Designing a minibinder against a type I restriction-modification specificity domain

This site, on a bacterial type I restriction-modification DNA specificity domain protein, poses a problem of mixed chemistry. Nonpolar side chains on its helices and strands lie among charged residues and exposed backbone. A binder must cover the oily surface without stranding polar groups that would otherwise be in water. All structures and binding effects described here are computed, and none has been measured.

Target sequence: MPKTMFKDDGEVGAIHYGHIYTRYNMFIDKPVVGISTKDAEKLKKVNKGDLVIARTSENIDDVMKTVAYLGEKTVVAGGHSTIFRHKENPKYLSYVLNGADYAIKQKNKMARGVKVIELSTADMEKIKIPLPSLQVQEYIVSILDKFDTLVNDIKSGLPKEIEERQKQYEYYRERLLSFKKS

Starting binder, 94 residues: MDEEEELEILINYPLLLELIDAIFFVSDEDLEELVEEIVEILKDAKIDKPDFDEEDLRELLKQAKPDLKFYTFRAVRSDGDDDDGVILELKKVD

Here is the predicted structure of the unmutated complex.
Amino acid sequence: MPKTMFKDDGEVGAIHYGHIYTRYNMFIDKPVVGISTKDAEKLKKVNKGDLVIARTSENIDDVMKTVAYLGEKTVVAGGHSTIFRHKENPKYLSYVLNGADYAIKQKNKMARGVKVIELSTADMEKIKIPLPSLQVQEYIVSILDKFDTLVNDIKSGLPKEIEERQKQYEYYRERLLSFKKS
Amino acid sequence: MDEEEELEILINYPLLLELIDAIFFVSDEDLEELVEEIVEILKDAKIDKPDFDEEDLRELLKQAKPDLKFYTFRAVRSDGDDDDGVILELKKVD
Repeated sequence: MPKTMFKDDGEVGAIHYGHIYTRYNMFIDKPVVGISTKDAEKLKKVNKGDLVIARTSENIDDVMKTVAYLGEKTVVAGGHSTIFRHKENPKYLSYVLNGADYAIKQKNKMARGVKVIELSTADMEKIKIPLPSLQVQEYIVSILDKFDTLVNDIKSGLPKEIEERQKQYEYYRERLLSFKKS
Repeated sequence: MDEEEELEILINYPLLLELIDAIFFVSDEDLEELVEEIVEILKDAKIDKPDFDEEDLRELLKQAKPDLKFYTFRAVRSDGDDDDGVILELKKVD
């Protein structure tokens, strides 16, 4: 799906794989670009609740970046991304795929390439994720959403202290990860 | 919100993510202590808690590990165009 198809006011919303790691956060109601109905006919359809996973980037950290589509209108996704369809909590899955260490470590072992790094759909089939009950997923999301909102508000005001906060985070993280050693 | 509270939230949010992730892998012996640490972080963050009850949270988090199921992905393929014919679904691991 070349960028030359994109229009700000296109008839059908389009999720470009590059926007997943450059323009979007973990969930969206509407893509920032669209394409004509004709161009959309041959692309994969994205429905409410689907995740769109970026499989290709020049940066390993951006591979497997994920956006949960929460909009009501069917939109489309192009190449270098894969639609993930499920019956779980879409925000929970987006939090896991974007941020859970156990998922990211598996992806980092499987992604391939030097200038263009790719995680194939066959590689995705080798990734294992633990899922709790839907009730637990919903509760975890409610907590994380409240924190995410607060963190984003704070970061807009405190860029100069980030380095000291990173050192504090690394200290506490090392202490608390001792719970994982068993 | 004063500066101390903002700093606590910035520090605690990454820790909270790591601690919730750790529930899935911690030993049964350590689960109680991990749950208490999560509860303490939530209390320290001073988050508005309309649905937060410490006893309910402890019980819910303790149930996360016994109810845990493992999944992998399954690609659904067709003989059509490359990317247009492939989506991922969850497949339960036996």

Each round alters the parent, meaning the best design so far. Substitutions always refer to the binder.

Round 1. Provided F24M is present, the binder's predicted hold on the target stays about the same. F24, in the first helix, rests against target P130 and P132, and methionine keeps both partners. A flexible nonpolar chain apparently covers these prolines as well as a ring does. The parent is unchanged.

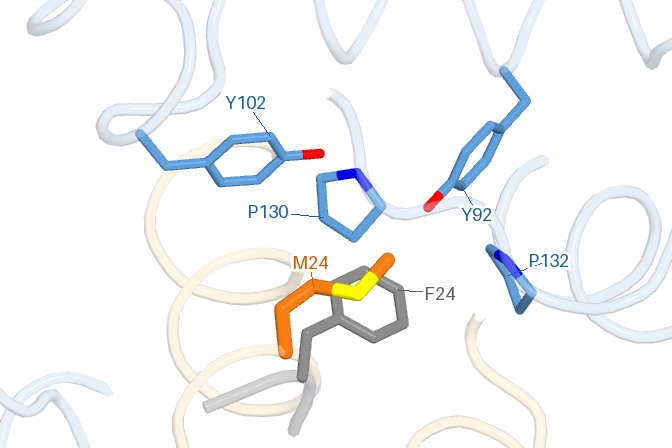
F24M beside target Y92, Y102, P130 and P132, with the old side chain gray, the new one orange and target residues blue. Only one of the repeated predictions is pictured each time, with dashes for its possible hydrogen bonds; the text follows the consensus of the predictions, so the two can differ.

Round 2. Y13K seems not to matter for predicted binding. In the first helix, Y13 lies against target F147, D148 and V151, whereas lysine only grazes target Y169. The tyrosine's packing therefore looks dispensable in this parent, which is retained.

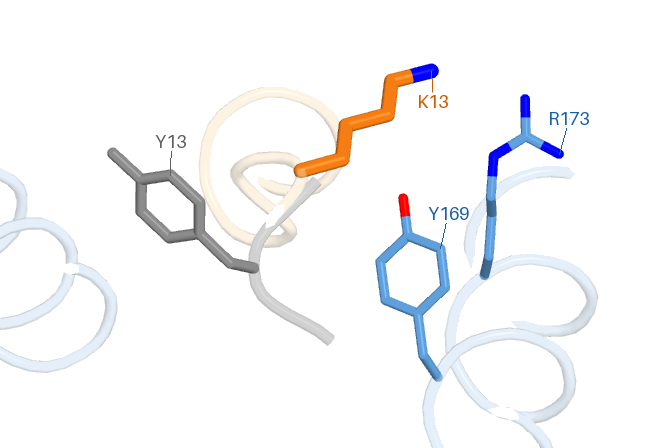
Y13K near target Y169 and R173, with the old binder laid onto the new pose.

Round 3. The expectation is that L7M, L88K and L90E together weaken binding greatly. First-helix position 7 trades target R165 for Q166. In the second strand, L88 had nestled against target T82, F84, T121 and M124, with backbone hydrogen bonds to target I83 and R85, while L90 met target F84, E88 and L131. Neither charged replacement keeps a lasting contact, and the binder shifts. Charging a largely nonpolar patch is the likely cause, although no substitution is tested alone. All three are dropped.

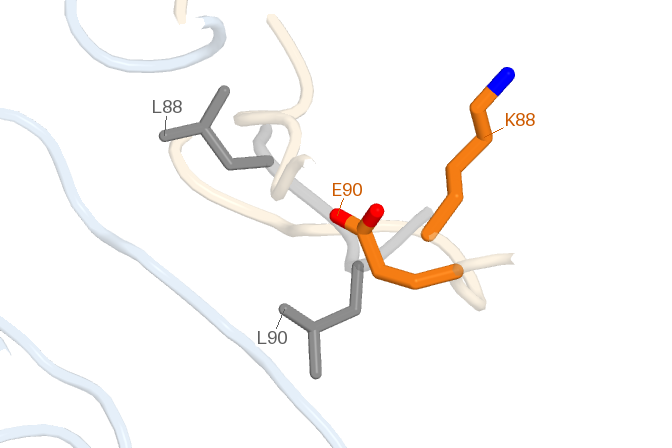
L88K and L90E, with the old binder laid onto the new pose and no target residue close enough to draw.

Round 4. With I87L, the modelled binder engages the target about as before. Both isomers touch target I83 and R85 from the second strand, suggesting that the position of the side-chain branch matters little here. The parent stands.

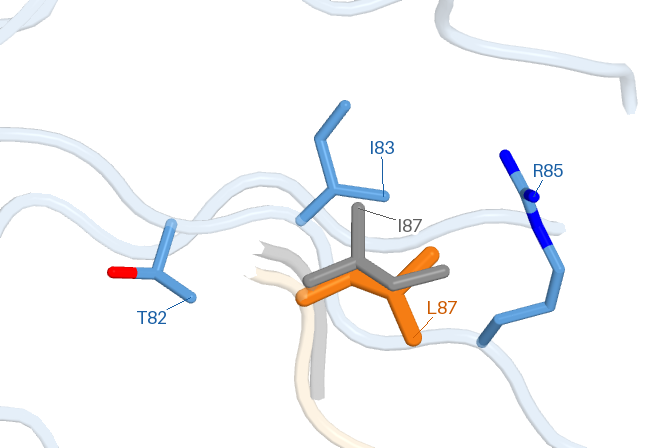
I87L with target T82, I83 and R85.

Round 5. L16E appears inconsequential for predicted binding. L16, in the first helix, contacts target I143 and F147. Glutamate instead meets target Y95, L144 and D148, bringing its charge close to that of the aspartate. The contacts do not explain why this is tolerated. Leucine stays.

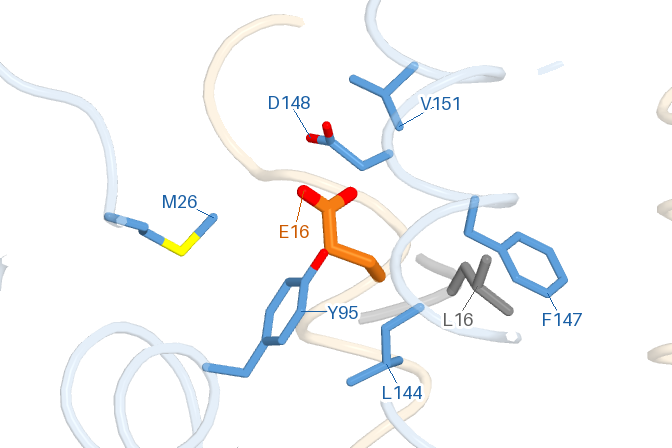
L16E among target Y95, L144, F147 and D148, with the old binder laid onto the new pose.

Round 6. Provided V86A is present, the computed grip on the target holds roughly steady. V86, in the second strand, leans on target T121, while the smaller alanine merely brushes target T82, I83 and T121. The valine's extra bulk seems to contribute little. The parent remains.

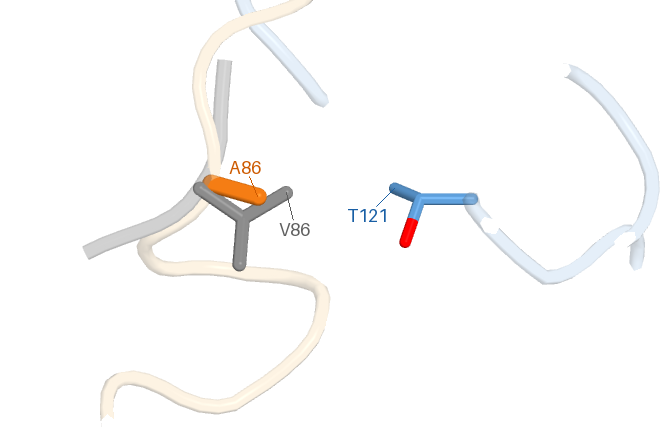
V86A beside target T121.

Round 7. F25L seems to help predicted binding. At the end of the first helix, F25 touches target Y102. Leucine preserves that contact, adds target K181 and hydrogen-bonds through its backbone to target S182. The smaller side chain may let the end of the target chain approach, although these terminal contacts do not persist in later parents. This design becomes the parent.

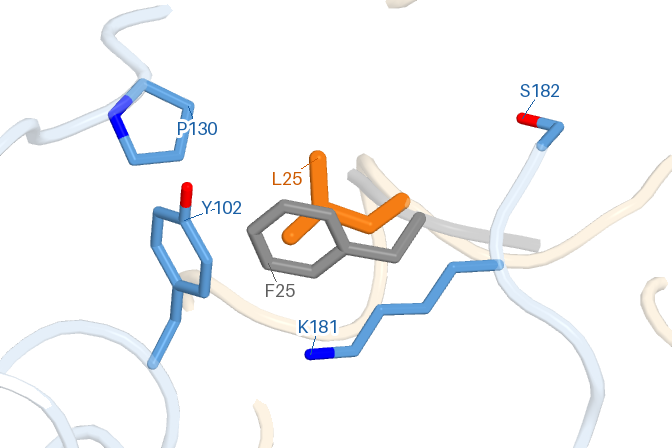
F25L with target Y102, P130, K181 and S182.

Round 8. The prediction is that I20L weakens binding sharply. I20, in the first helix, fits among target Y95, V96, A100, I140 and L144, of which leucine retains only V96 and I140. The isomers are equally large and similarly oily, so shape is the probable explanation. The swap that is harmless at binder position 87 seems to leave this pocket poorly filled. Isoleucine is kept.

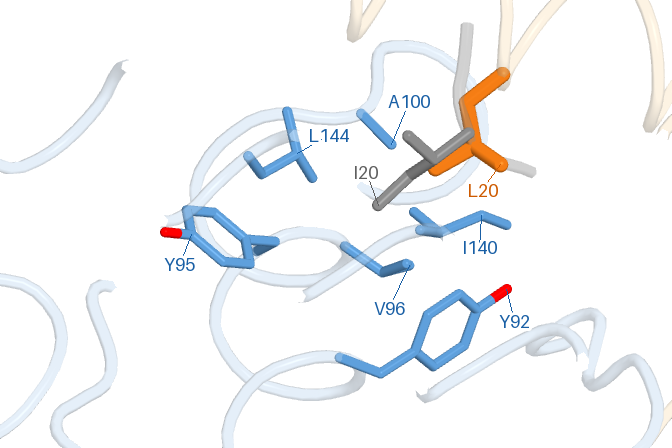
I20L among target Y92, Y95, V96, A100, I140 and L144.

Round 9. Carrying Y13E, the binder is predicted to bind less readily. In this parent, Y13 lies against target F147, D148 and V151 and also hydrogen-bonds to the aspartate. Glutamate makes no stable contact, and the binder moves. Since lysine was tolerated here, lost packing alone is a poor explanation. Repulsion from target D148 may contribute, although the two rounds use different parents. Tyrosine stays.

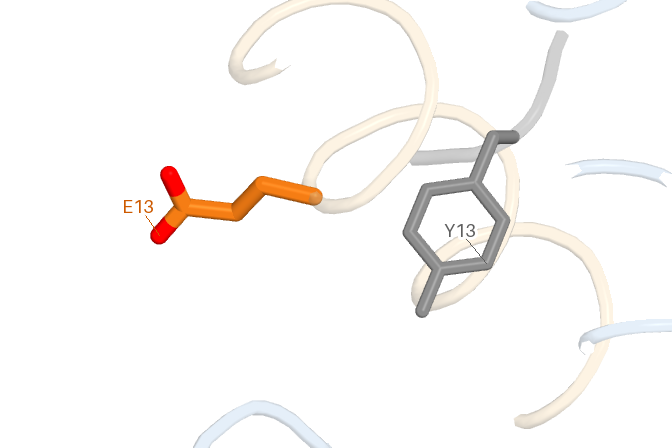
Y13E, with the old binder laid onto the new pose and no target residue near enough to show.

Round 10. F73L appears severely detrimental to computed binding. From the first strand, F73 reaches target F84, L97, M124 and I127. Leucine keeps target F84 and M124 and picks up I129, but loses L97 and I127. This hydrophobic pocket probably needs the reach and broad face of the ring. The substitution is discarded.

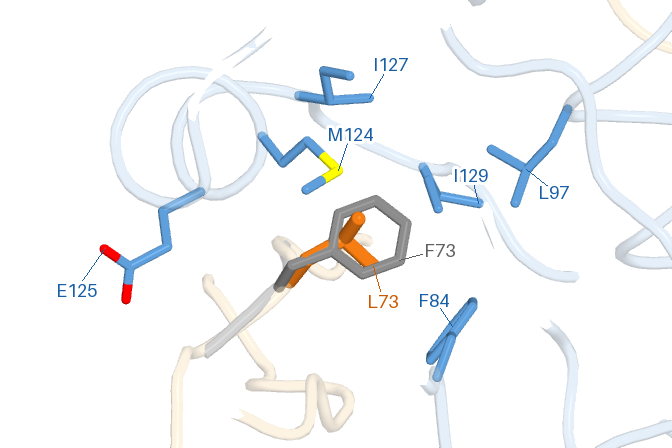
F73L among target F84, L97, M124, I127 and I129.

Round 11. Provided L7Y, L15V and K65Q are all present, the predicted hold loosens considerably. In the first helix, position 7 exchanges target L158 and R165 for I162. L15 had spanned target Y169, Y172, R173 and L176, but the shorter valine reaches only Y169. Position 65, in the third helix, has no persistent target contact either way. Valine's reduced reach and lower helix propensity are plausible causes, but the effects cannot be separated. None is carried forward.

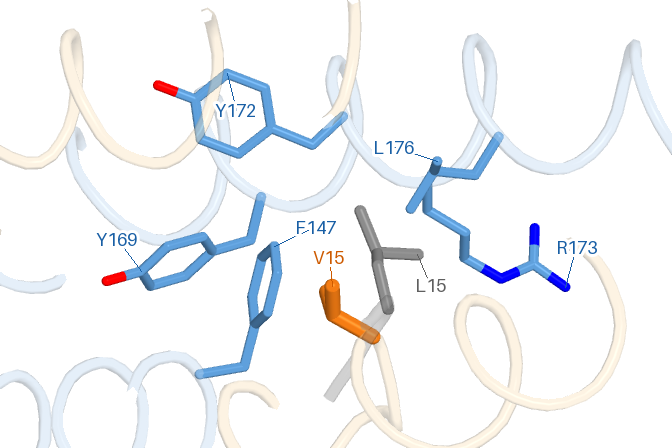
L15V with target F147, Y169, Y172, R173 and L176.

Round 12. Y71W seems to make little difference to modelled binding. Y71, in the first strand, pairs its backbone with target I129 and touches target L131. Tryptophan keeps these interactions and extends to target F84, L93 and L97. Contacts lost elsewhere, such as binder I20 with target A100, may offset the added packing. The parent is retained.

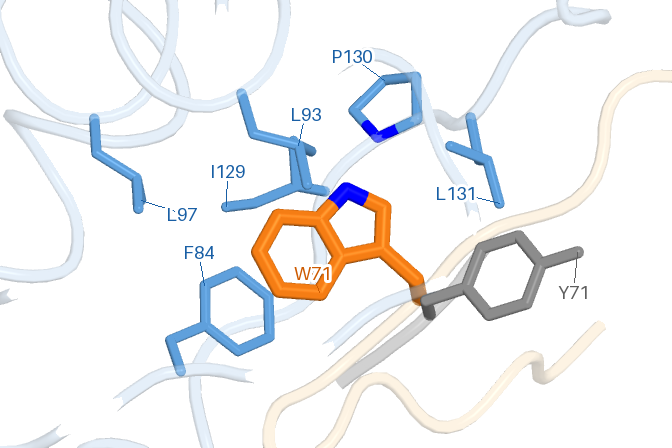
Y71W among target F84, L93, L97, I129 and L131.

Round 13. The calculations suggest that E6L, L16M and E18Q, all in the first helix, together strengthen binding. Position 6 keeps target I154, now with a nonpolar side chain, but loses target L158. M16 adds target L144 to the existing contact with F147. E18 had formed a salt bridge with target R173 and a hydrogen bond with Y169, but sat near the like charge of target D101. Glutamine gives up those side-chain bonds, removes the repulsion, and forms backbone hydrogen bonds with target G99 as well as D101. Better packing and charge relief could both contribute, so no single substitution earns the credit. All three enter the new parent.

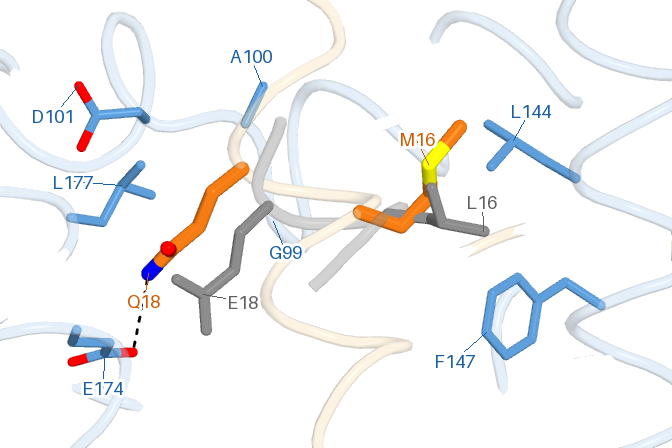
E18Q and L16M with target G99, A100, D101, L144, F147, E174 and L177.

Round 14. With P50I, the binder is expected to bind less readily. P50, in the loop between the second and third helices, has no regular target partner, while isoleucine reaches target K146 and F147. These new contacts do not explain the decline. Proline may be holding the loop in a useful shape, and it stays.

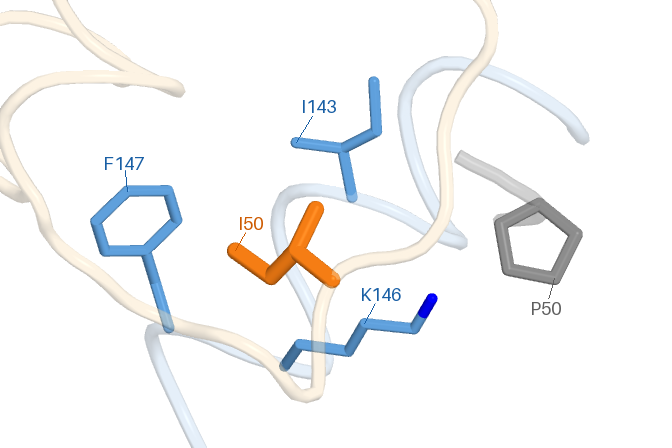
P50I beside target I143, K146 and F147, with the old binder laid onto the new pose.

Round 15. D79Y appears strongly detrimental to predicted binding. D79, in the loop between the strands, makes no sustained target contact. Tyrosine hydrogen-bonds to the backbone of target K42 and leans on target K44, but the binder shifts, and first-helix contacts with target I154, K155 and Y169 disappear. The local gain may come at the expense of the wider fit. The parent is kept.

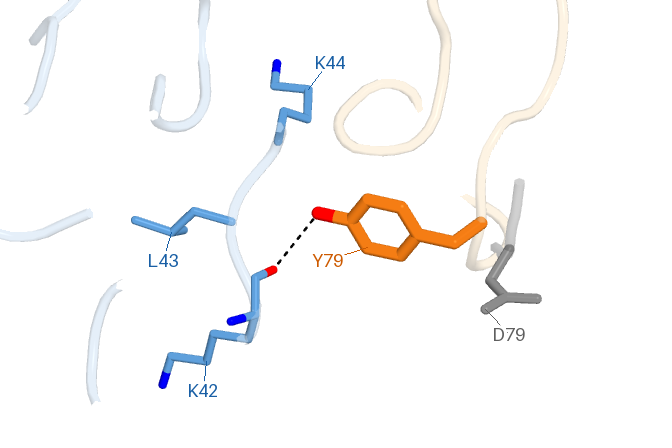
D79Y with target K42, L43 and K44.

The best design is the one from round 13, carrying E6L, L16M, E18Q and F25L. Its predicted binding is far better than that of the starting binder, and its interface is modelled with confidence.

Final sequence: MDEEELLEILINYPLMLQLIDAIFLVSDEDLEELVEEIVEILKDAKIDKPDFDEEDLRELLKQAKPDLKFYTFRAVRSDGDDDDGVILELKKVD

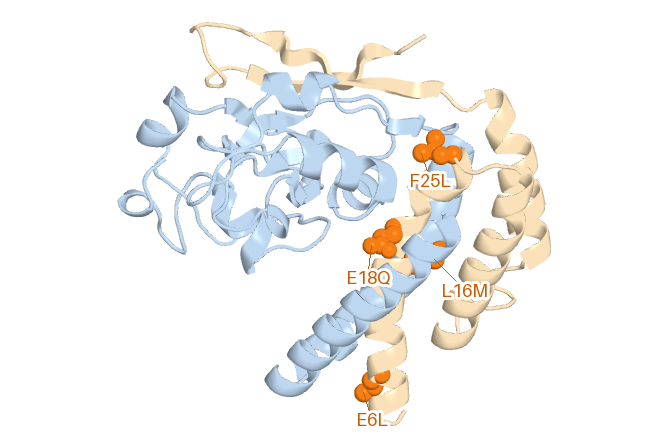
The final complex, with the target pale blue, the binder pale orange and side chains that differ from the start as orange spheres.

The predictions favor a binder that combines a helix with well-fitted nonpolar side chains and strands that pair with target I129, L131, I83 and R85. The clearest preferences are for isoleucine at binder position 20, by target Y95 and L144, and phenylalanine at 73, by target F84, L97 and M124. Leucine is a poor substitute for either, yet is favored over phenylalanine at 25, beside target Y102. Evidence from combined substitutions supports keeping binder leucines 7, 15, 88 and 90, and adopting leucine at 6, methionine at 16 and neutral glutamine at 18, near target D101. Binder positions 24, 71, 86 and 87 accept the conservative changes tried.

The predictions argue against glutamate at binder position 13, against charges on the strand face that covers target F84, and against replacing binder loop residues P50 and D79 with bulkier side chains, even when these add contacts.